The target is a phage gp6-like head-tail connector protein from Pseudomonadota, or possibly one domain of it: MADLVSLAEAKDFLRVDGTDDDGTLTVLIAAANEGVTELADAWDGEGDVPERLRLAALMLVADWFENREAVNVGTSVVPMPHGVRWLTQPYRSLAT

The starting design is an 81-residue minibinder: MSKQERRIAATKELFKKVRKESIEQTEDALKRLKKRAKKQKKSGTYSKKKYLKRRKKILIMHVLLLRMIRRMRKKALKRLQ

Co-folded model of the target and the binder:
Amino acid sequence: MADLVSLAEAKDFLRVDGTDDDGTLTVLIAAANEGVTELADAWDGEGDVPERLRLAALMLVADWFENREAVNVGTSVVPMPHGVRWLTQPYRSLAT
Amino acid sequence: MSKQERRIAATKELFKKVRKESIEQTEDALKRLKKRAKKQKKSGTYSKKKYLKRRKKILIMHVLLLRMIRRMRKKALKRLQ
Repeated sequence: MADLVSLAEAKDFLRVDGTDDDGTLTVLIAAANEGVTELADAWDGEGDVPERLRLAALMLVADWFENREAVNVGTSVVPMPHGVRWLTQPYRSLAT
Repeated sequence: MSKQERRIAATKELFKKVRKESIEQTEDALKRLKKRAKKQKKSGTYSKKKYLKRRKKILIMHVLLLRMIRRMRKKALKRLQ
């Protein structure tokens, strides 16, 4: 499954230079791709990636990157930001 | 074009496209509501109260989404300076 956004795009969005954070960003991009596509379960995955889904992925990466110490130090799981749910809503199926 | 200028331009374009998509989705939702109301008028099941309530909900969600997009844009551009 191709990522919704590339490492280069994430680095541009976050103004990250150099390669020191590439490993961290790659993990966060994969996690964001998984989270967004899980929420957008009615999106068929064909054609151009909707810009709202790309922004949702970038917002997740940015949120986790800025708060990565709180997320990764054995603390409570940080829930998905509400803005992401609003951006993905048009691509969600009617559950139940 | 400098790297910083390219990053700013790319971010502005992304938010412009997201805003455009959000407006189009709101317009489509309003069109579908109007079509449903037209069918309900023909079948005698139309309620003006329900129509206005649904229309108001669509417009409120639209305004809230645009405010959220504007906030996210401001934060993203501040990061780029």

The binder's two helices lie against a site made of target helices and loops. It includes the charged D12, R15, D17, E51, R52 and E66, and the largely nonpolar F13, L55, M59, W86 and P90. Every structure and effect described here is computed, and none comes from a binding measurement. Changes always refer to binder residues.

## Design 1: S22T

Binder S22, in helix 1, grazes target R52. What is the expected affinity change for S22T?

Prediction: None to speak of, so serine stays. T22 hydrogen-bonds to R52, and the backbone of binder Q81 bonds to target R15, but neither brings a clear benefit.

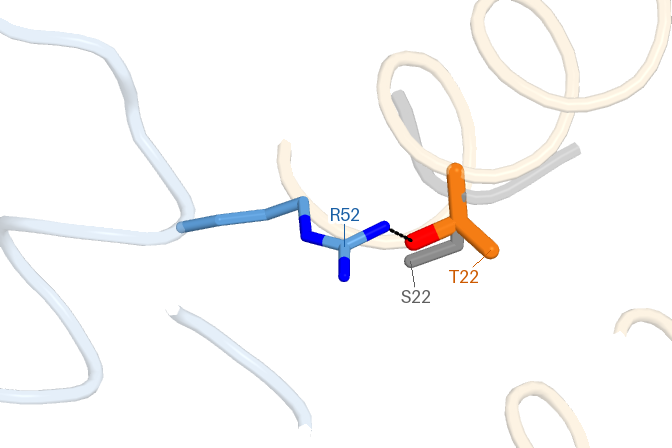
S22T beside target R52, with the old side chain in gray, the new one in orange and target residues in blue. Dashes in these pictures mark polar contacts in a single prediction; the text follows the consensus of the predictions, so the two can differ.

## Design 2: Q25E and M61N

Binder Q25, in helix 1, hydrogen-bonds to target R52 and Y91 and rests against R52 and P90. M61, in helix 2, lies on target W86. I'm tempted to drop Q25E with M61N. Would that mean missing a better predicted binder?

Prediction: Yes, it binds better, and both changes carry forward. E25 keeps only P90, N61 hardly reaches W86, and binder F15 loses target F13. These losses do not explain the gain. A negative charge near R52 may help, but neither change is tested alone.

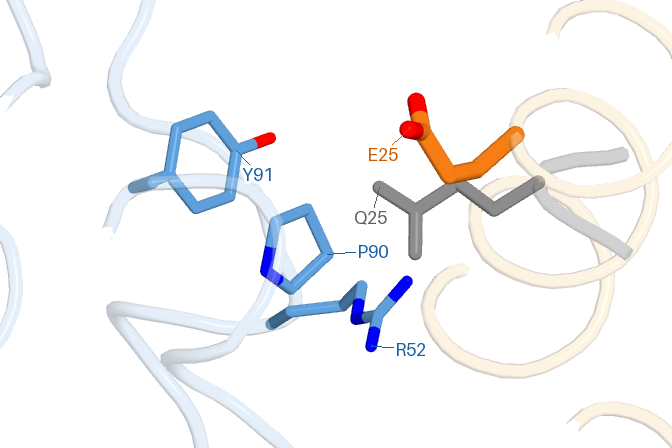
Q25E with target R52, P90 and Y91.

## Design 3: A10L

Binder A10, in helix 1, has no lasting contact with the target. Could you say whether A10L is expected to favour binding?

Prediction: Yes, it is favourable, and this becomes the best design so far. L10 settles against target D12. The longer side chain probably fills space that alanine leaves empty, beside the salt bridges that binder R6 and R7 make with D12.

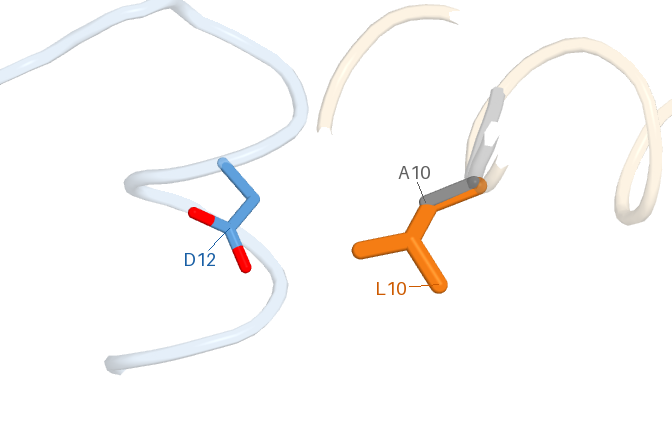
A10L with target D12.

## Design 4: V18I and L64F

Binder V18, in helix 1, nestles against target E51, R52 and L55, while L64, in helix 2, touches target W86. Claim: V18I with L64F gives a better predicted binder than the best design so far. Agree or disagree?

Prediction: Disagree; it binds far worse, and both changes are discarded. No reliable bound arrangement emerges. Each change adds bulk where there is already contact, so crowding is plausible, though either could be responsible.

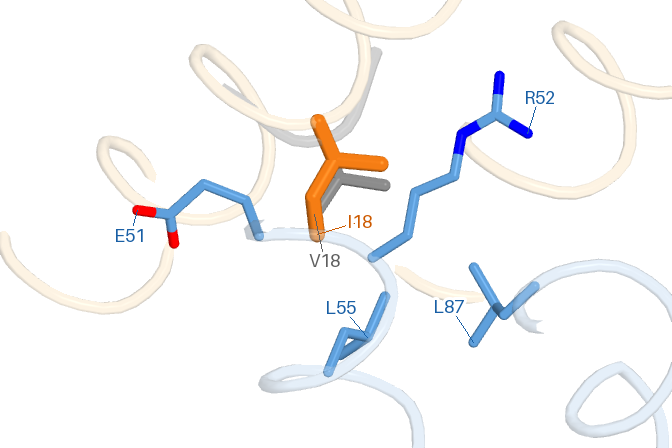
V18I with target E51, R52, L55 and L87.

## Design 5: F15V and E25Y

In helix 1, binder F15 leans on target L55, and E25 on target P90. Were the binder to carry F15V and E25Y, how would it fare against the best design so far?

Prediction: Likely far worse, so neither is kept. The binder's placement becomes uncertain. Valine may leave a gap over L55, or tyrosine may fit poorly near R52 and P90 while removing a useful charge.

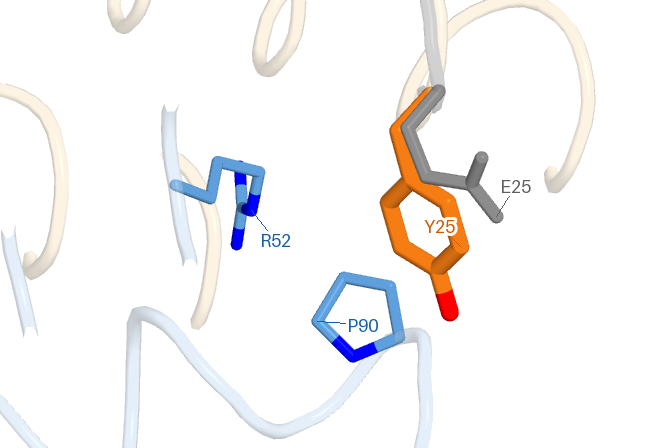
E25Y with target R52 and P90.

## Design 6: L14F

Binder L14, in helix 1, lightly brushes target F13, E51, R54, L55 and L58. Does L14F reduce the predicted affinity?

Prediction: Yes, sharply, and leucine stays. The model no longer settles on a convincing complex. Light contacts can look like spare room, but a rigid aromatic ring may be hard to fit among these residues without shifting the helix.

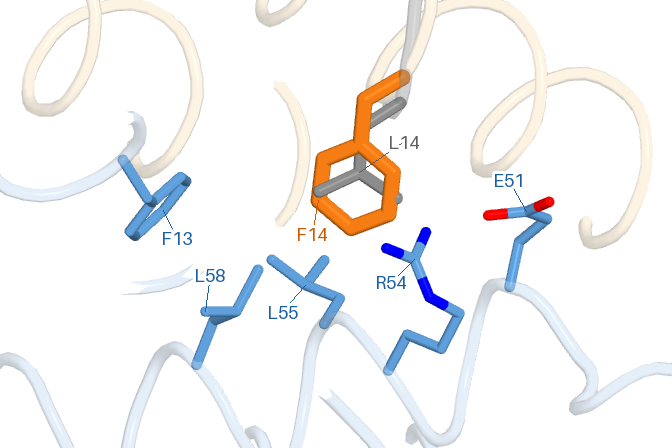
L14F with target F13, E51, R54, L55 and L58.

## Design 7: L65V

Binder L65, in helix 2, sits against target W86. What is the expected affinity change for L65V?

Prediction: Essentially none, and the change is not adopted. V65 still touches W86, which suggests that leucine's extra length contributes little here.

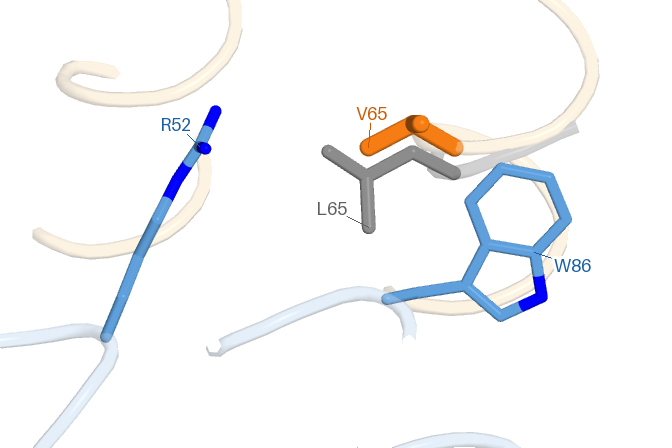
L65V with target R52 and W86.

## Design 8: K35R

Binder K35, in helix 1, makes no steady contact with the target. If I leave K35R off the panel, do I miss a better predicted binder?

Prediction: No, it binds about the same, and lysine remains. R35 finds no partner either. Swapping one positive side chain for another away from the interface would be expected to matter little.

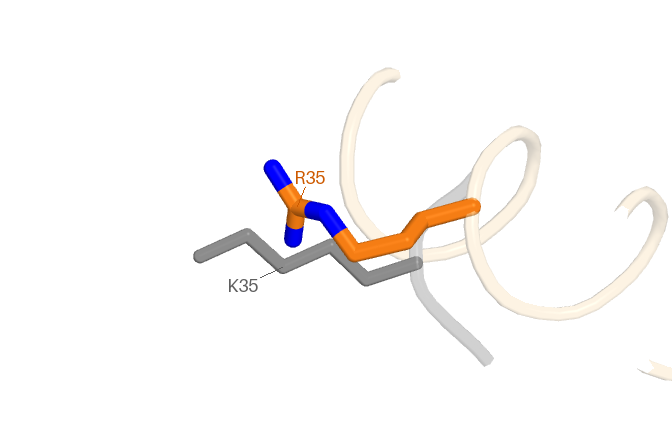
K35R, with no target residue close enough to be drawn.

## Design 9: K17R and S22T

In helix 1, binder K17 lies along target E51, and S22 just reaches target R52. Could you say whether K17R with S22T is expected to favour binding?

Prediction: No, it is unfavourable, and the pair is set aside. R17 and T22 keep the same partners, and binder E25 now also touches R52, so the contacts offer no explanation. S22T was neutral in the starting design, which casts suspicion on arginine without proving it responsible.

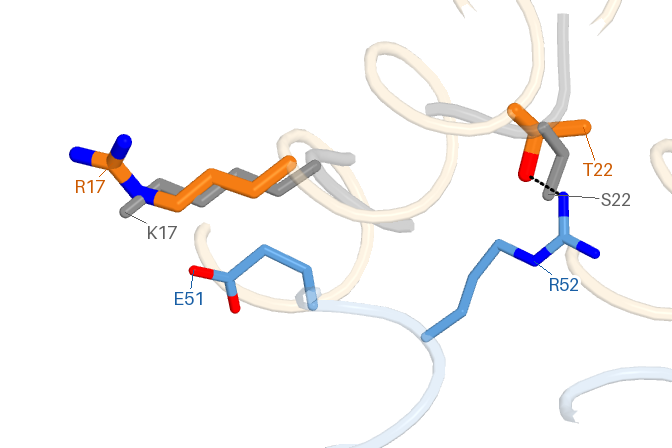
K17R and S22T with target E51 and R52.

## Design 10: R7L and L10M

Binder R7, in helix 1, forms salt bridges with target D12 and D17, hydrogen-bonds to the backbone of V16 and presses against D12 and R15. Nearby, binder L10 also touches D12. Claim: R7L with L10M improves predicted binding. Agree or disagree?

Prediction: Disagree; it binds far worse, and neither change survives. The complex cannot be modelled with confidence. Leucine has neither arginine's charge nor its side-chain hydrogen-bond donors, a likely cause, although L10M may contribute.

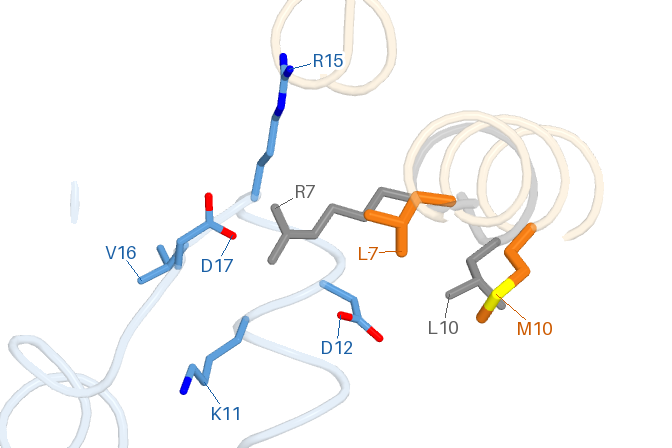
R7L and L10M with target K11, D12, R15, V16 and D17.

## Design 11: F15W and M68Y

Binder F15, in helix 1, touches target L55, and M68, in helix 2, spans target H82, G83 and W86. With F15W and M68Y, how would the binder compare with the best design so far?

Prediction: Likely much worse, so both are rejected. No dependable binding position is found. Two bulkier side chains could hold the helices away from the target, but their effects cannot be separated.

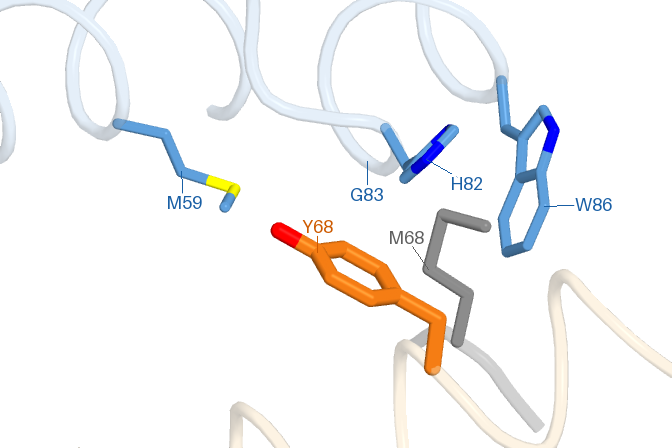
M68Y with target M59, H82, G83 and W86.

## Design 12: R7F

Binder R7 again bridges target D12 and D17, with further contacts to R15 and the V16 backbone. Does R7F reduce the predicted affinity?

Prediction: Yes, greatly, and arginine is retained. Where the binder sits is again unclear. This time the change stands alone, and together with design 10 it suggests that nonpolar bulk cannot replace arginine's charge and hydrogen bonds at this acidic patch.

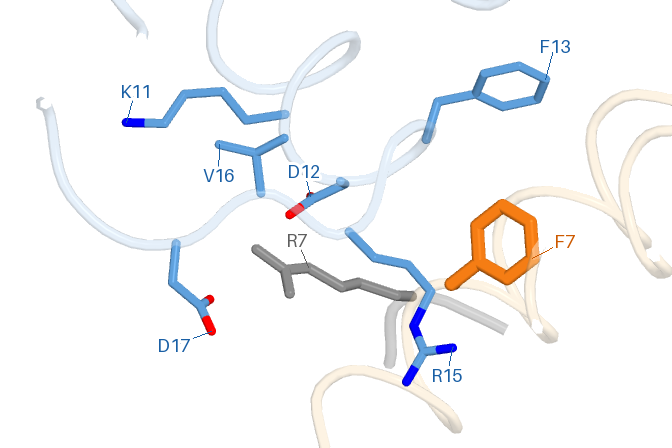
R7F with target K11, D12, F13, R15, V16 and D17.

## Design 13: R6K and M68E

Binder R6, in helix 1, forms a salt bridge with target D12, and M68, in helix 2, covers target H82, G83 and W86. What is the expected affinity change for R6K with M68E?

Prediction: None of note, and the best design so far stands. K6 has no stable partner, E68 keeps only W86, and binder L14 gains contact with target L55. Unless opposing effects cancel, the R6 salt bridge seems less important than the bonds made by R7.

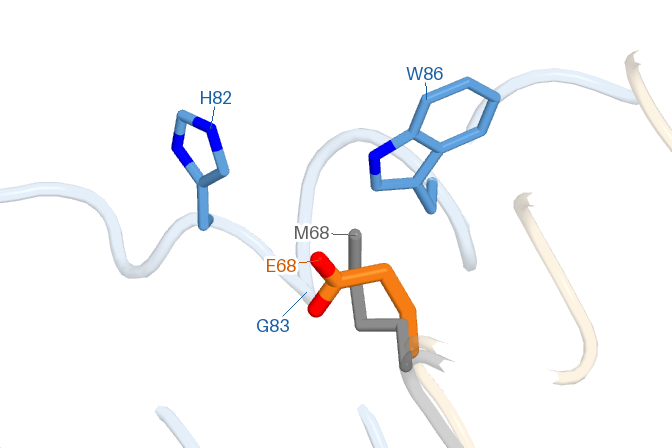
M68E with target H82, G83 and W86.

## Design 14: L65G and L66M

In helix 2, binder L65 rests on target W86, while L66 has no steady target contact. I'm tempted to skip L65G with L66M. Would that mean missing a better predicted binder?

Prediction: Yes, it binds far better, and both changes carry forward. G65 scarcely touches W86, and M66 stays out of contact. Around them, binder N61 now hydrogen-bonds to W86, I69 meets it as L64 lets go, and S22 hydrogen-bonds to target R52.

Removing the side chain at 65 may let W86 settle among new partners, an opening that valine in design 7 perhaps did not provide. Glycine usually destabilizes helices, however, and M66 may share the credit.

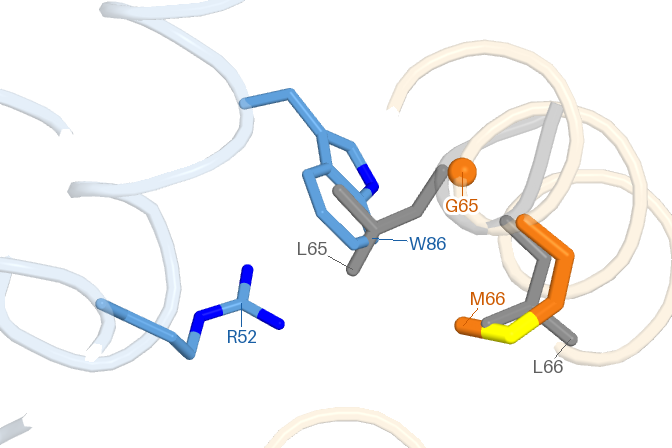
L65G and L66M with target R52 and W86.

## Design 15: S22T

Binder S22 now hydrogen-bonds to target R52 and touches W86. Is S22T expected to be favourable in this setting?

Prediction: It is neutral, so serine stays. T22 keeps both contacts, and the backbone of binder R79 gains a hydrogen bond to target R15. Either residue supplies a hydroxyl, and the extra methyl group apparently adds little.

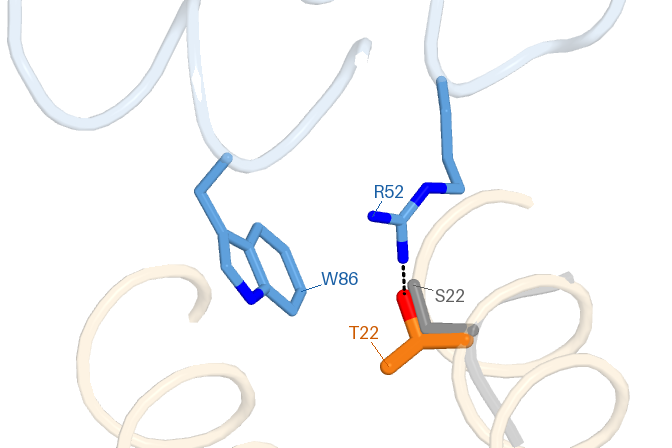
S22T with target R52 and W86.

## Design 16: L14F

In the best design so far, binder L14 sits against target F13. Claim: L14F now improves predicted binding. Agree or disagree?

Prediction: Disagree; it binds worse, and leucine is kept. F14 reaches target F13, R54, L55 and L58. Binder M72 gains target G83, and binder R79 bonds to the F13 backbone, but binder L10 loses D12 and V18 loses R52. The ring seems to win its contacts by displacing helix 1, consistent with the larger setback in design 6.

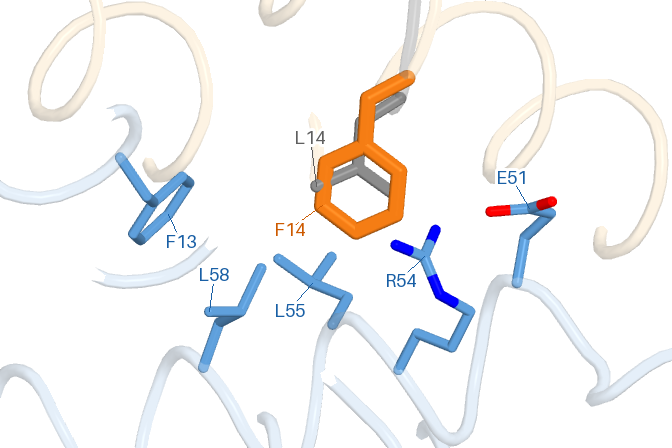
L14F with target F13, E51, R54, L55 and L58.

## Design 17: E25N

Binder E25, in helix 1, lies against target P90. Were the binder to carry E25N, how would it fare against the best design so far?

Prediction: Likely on par, so glutamate remains. N25 keeps P90 and hydrogen-bonds to target R52, while the backbone of binder N61 bonds to target W86. A negative charge at 25 therefore appears dispensable, at least when a neutral polar group can engage R52.

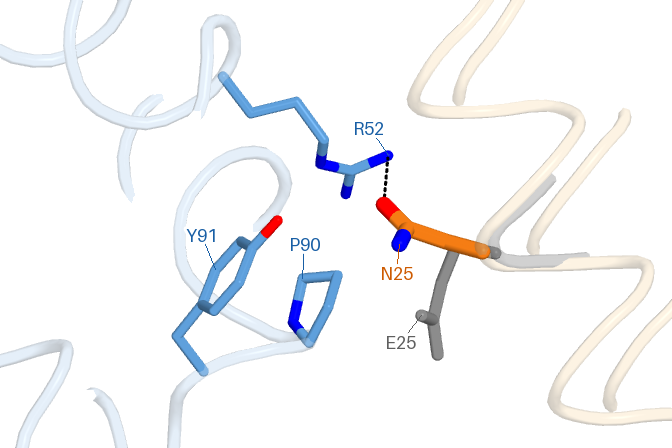
E25N with target R52, P90 and Y91.

## What the predictions favour

The best design overall is design 14, which carries A10L, Q25E, M61N, L65G and L66M. It has a confidently modelled interface and is predicted to bind far better than the start.

Its sequence is: MSKQERRIALTKELFKKVRKESIEETEDALKRLKKRAKKQKKSGTYSKKKYLKRRKKILINHVLGMRMIRRMRKKALKRLQ

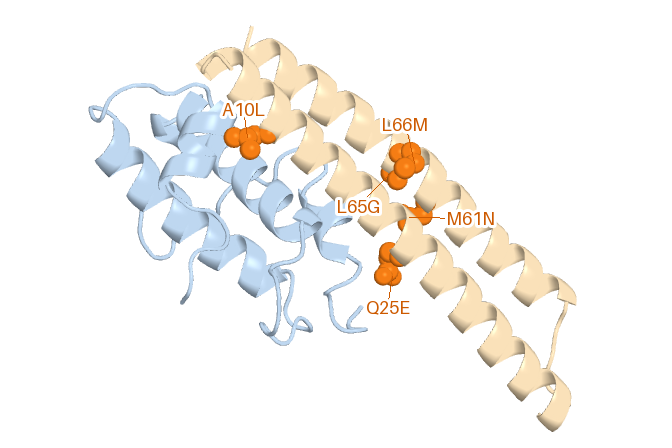
The final complex, with the target in pale blue, the binder in pale orange and side chains that differ from the start as orange spheres.

At target D12 and D17, the predictions favour arginine at binder position 7, with leucine at 10 beside it. Around target F13 and L55, they favour the existing nonpolar L14, F15 and V18, although changes at 15 and 18 appear only in pairs. Near target R52 and P90, modest polar side chains suit the binder: serine or threonine at 22, and glutamate or asparagine at 25.

Target W86 is best served in these models by binder N61, M68 and I69, with glycine at 65 introduced alongside M66. Binder E21 also bonds to the backbone of target E51 and R52, M72 covers M59 and L87, and R79 pairs with E66, but these positions are never varied.

The predictions argue against a nonpolar residue at 7 and phenylalanine at 14. They also suggest caution with arginine at 17 and with aromatic replacements at 15, 25, 64 and 68, each of which fares poorly as part of a pair.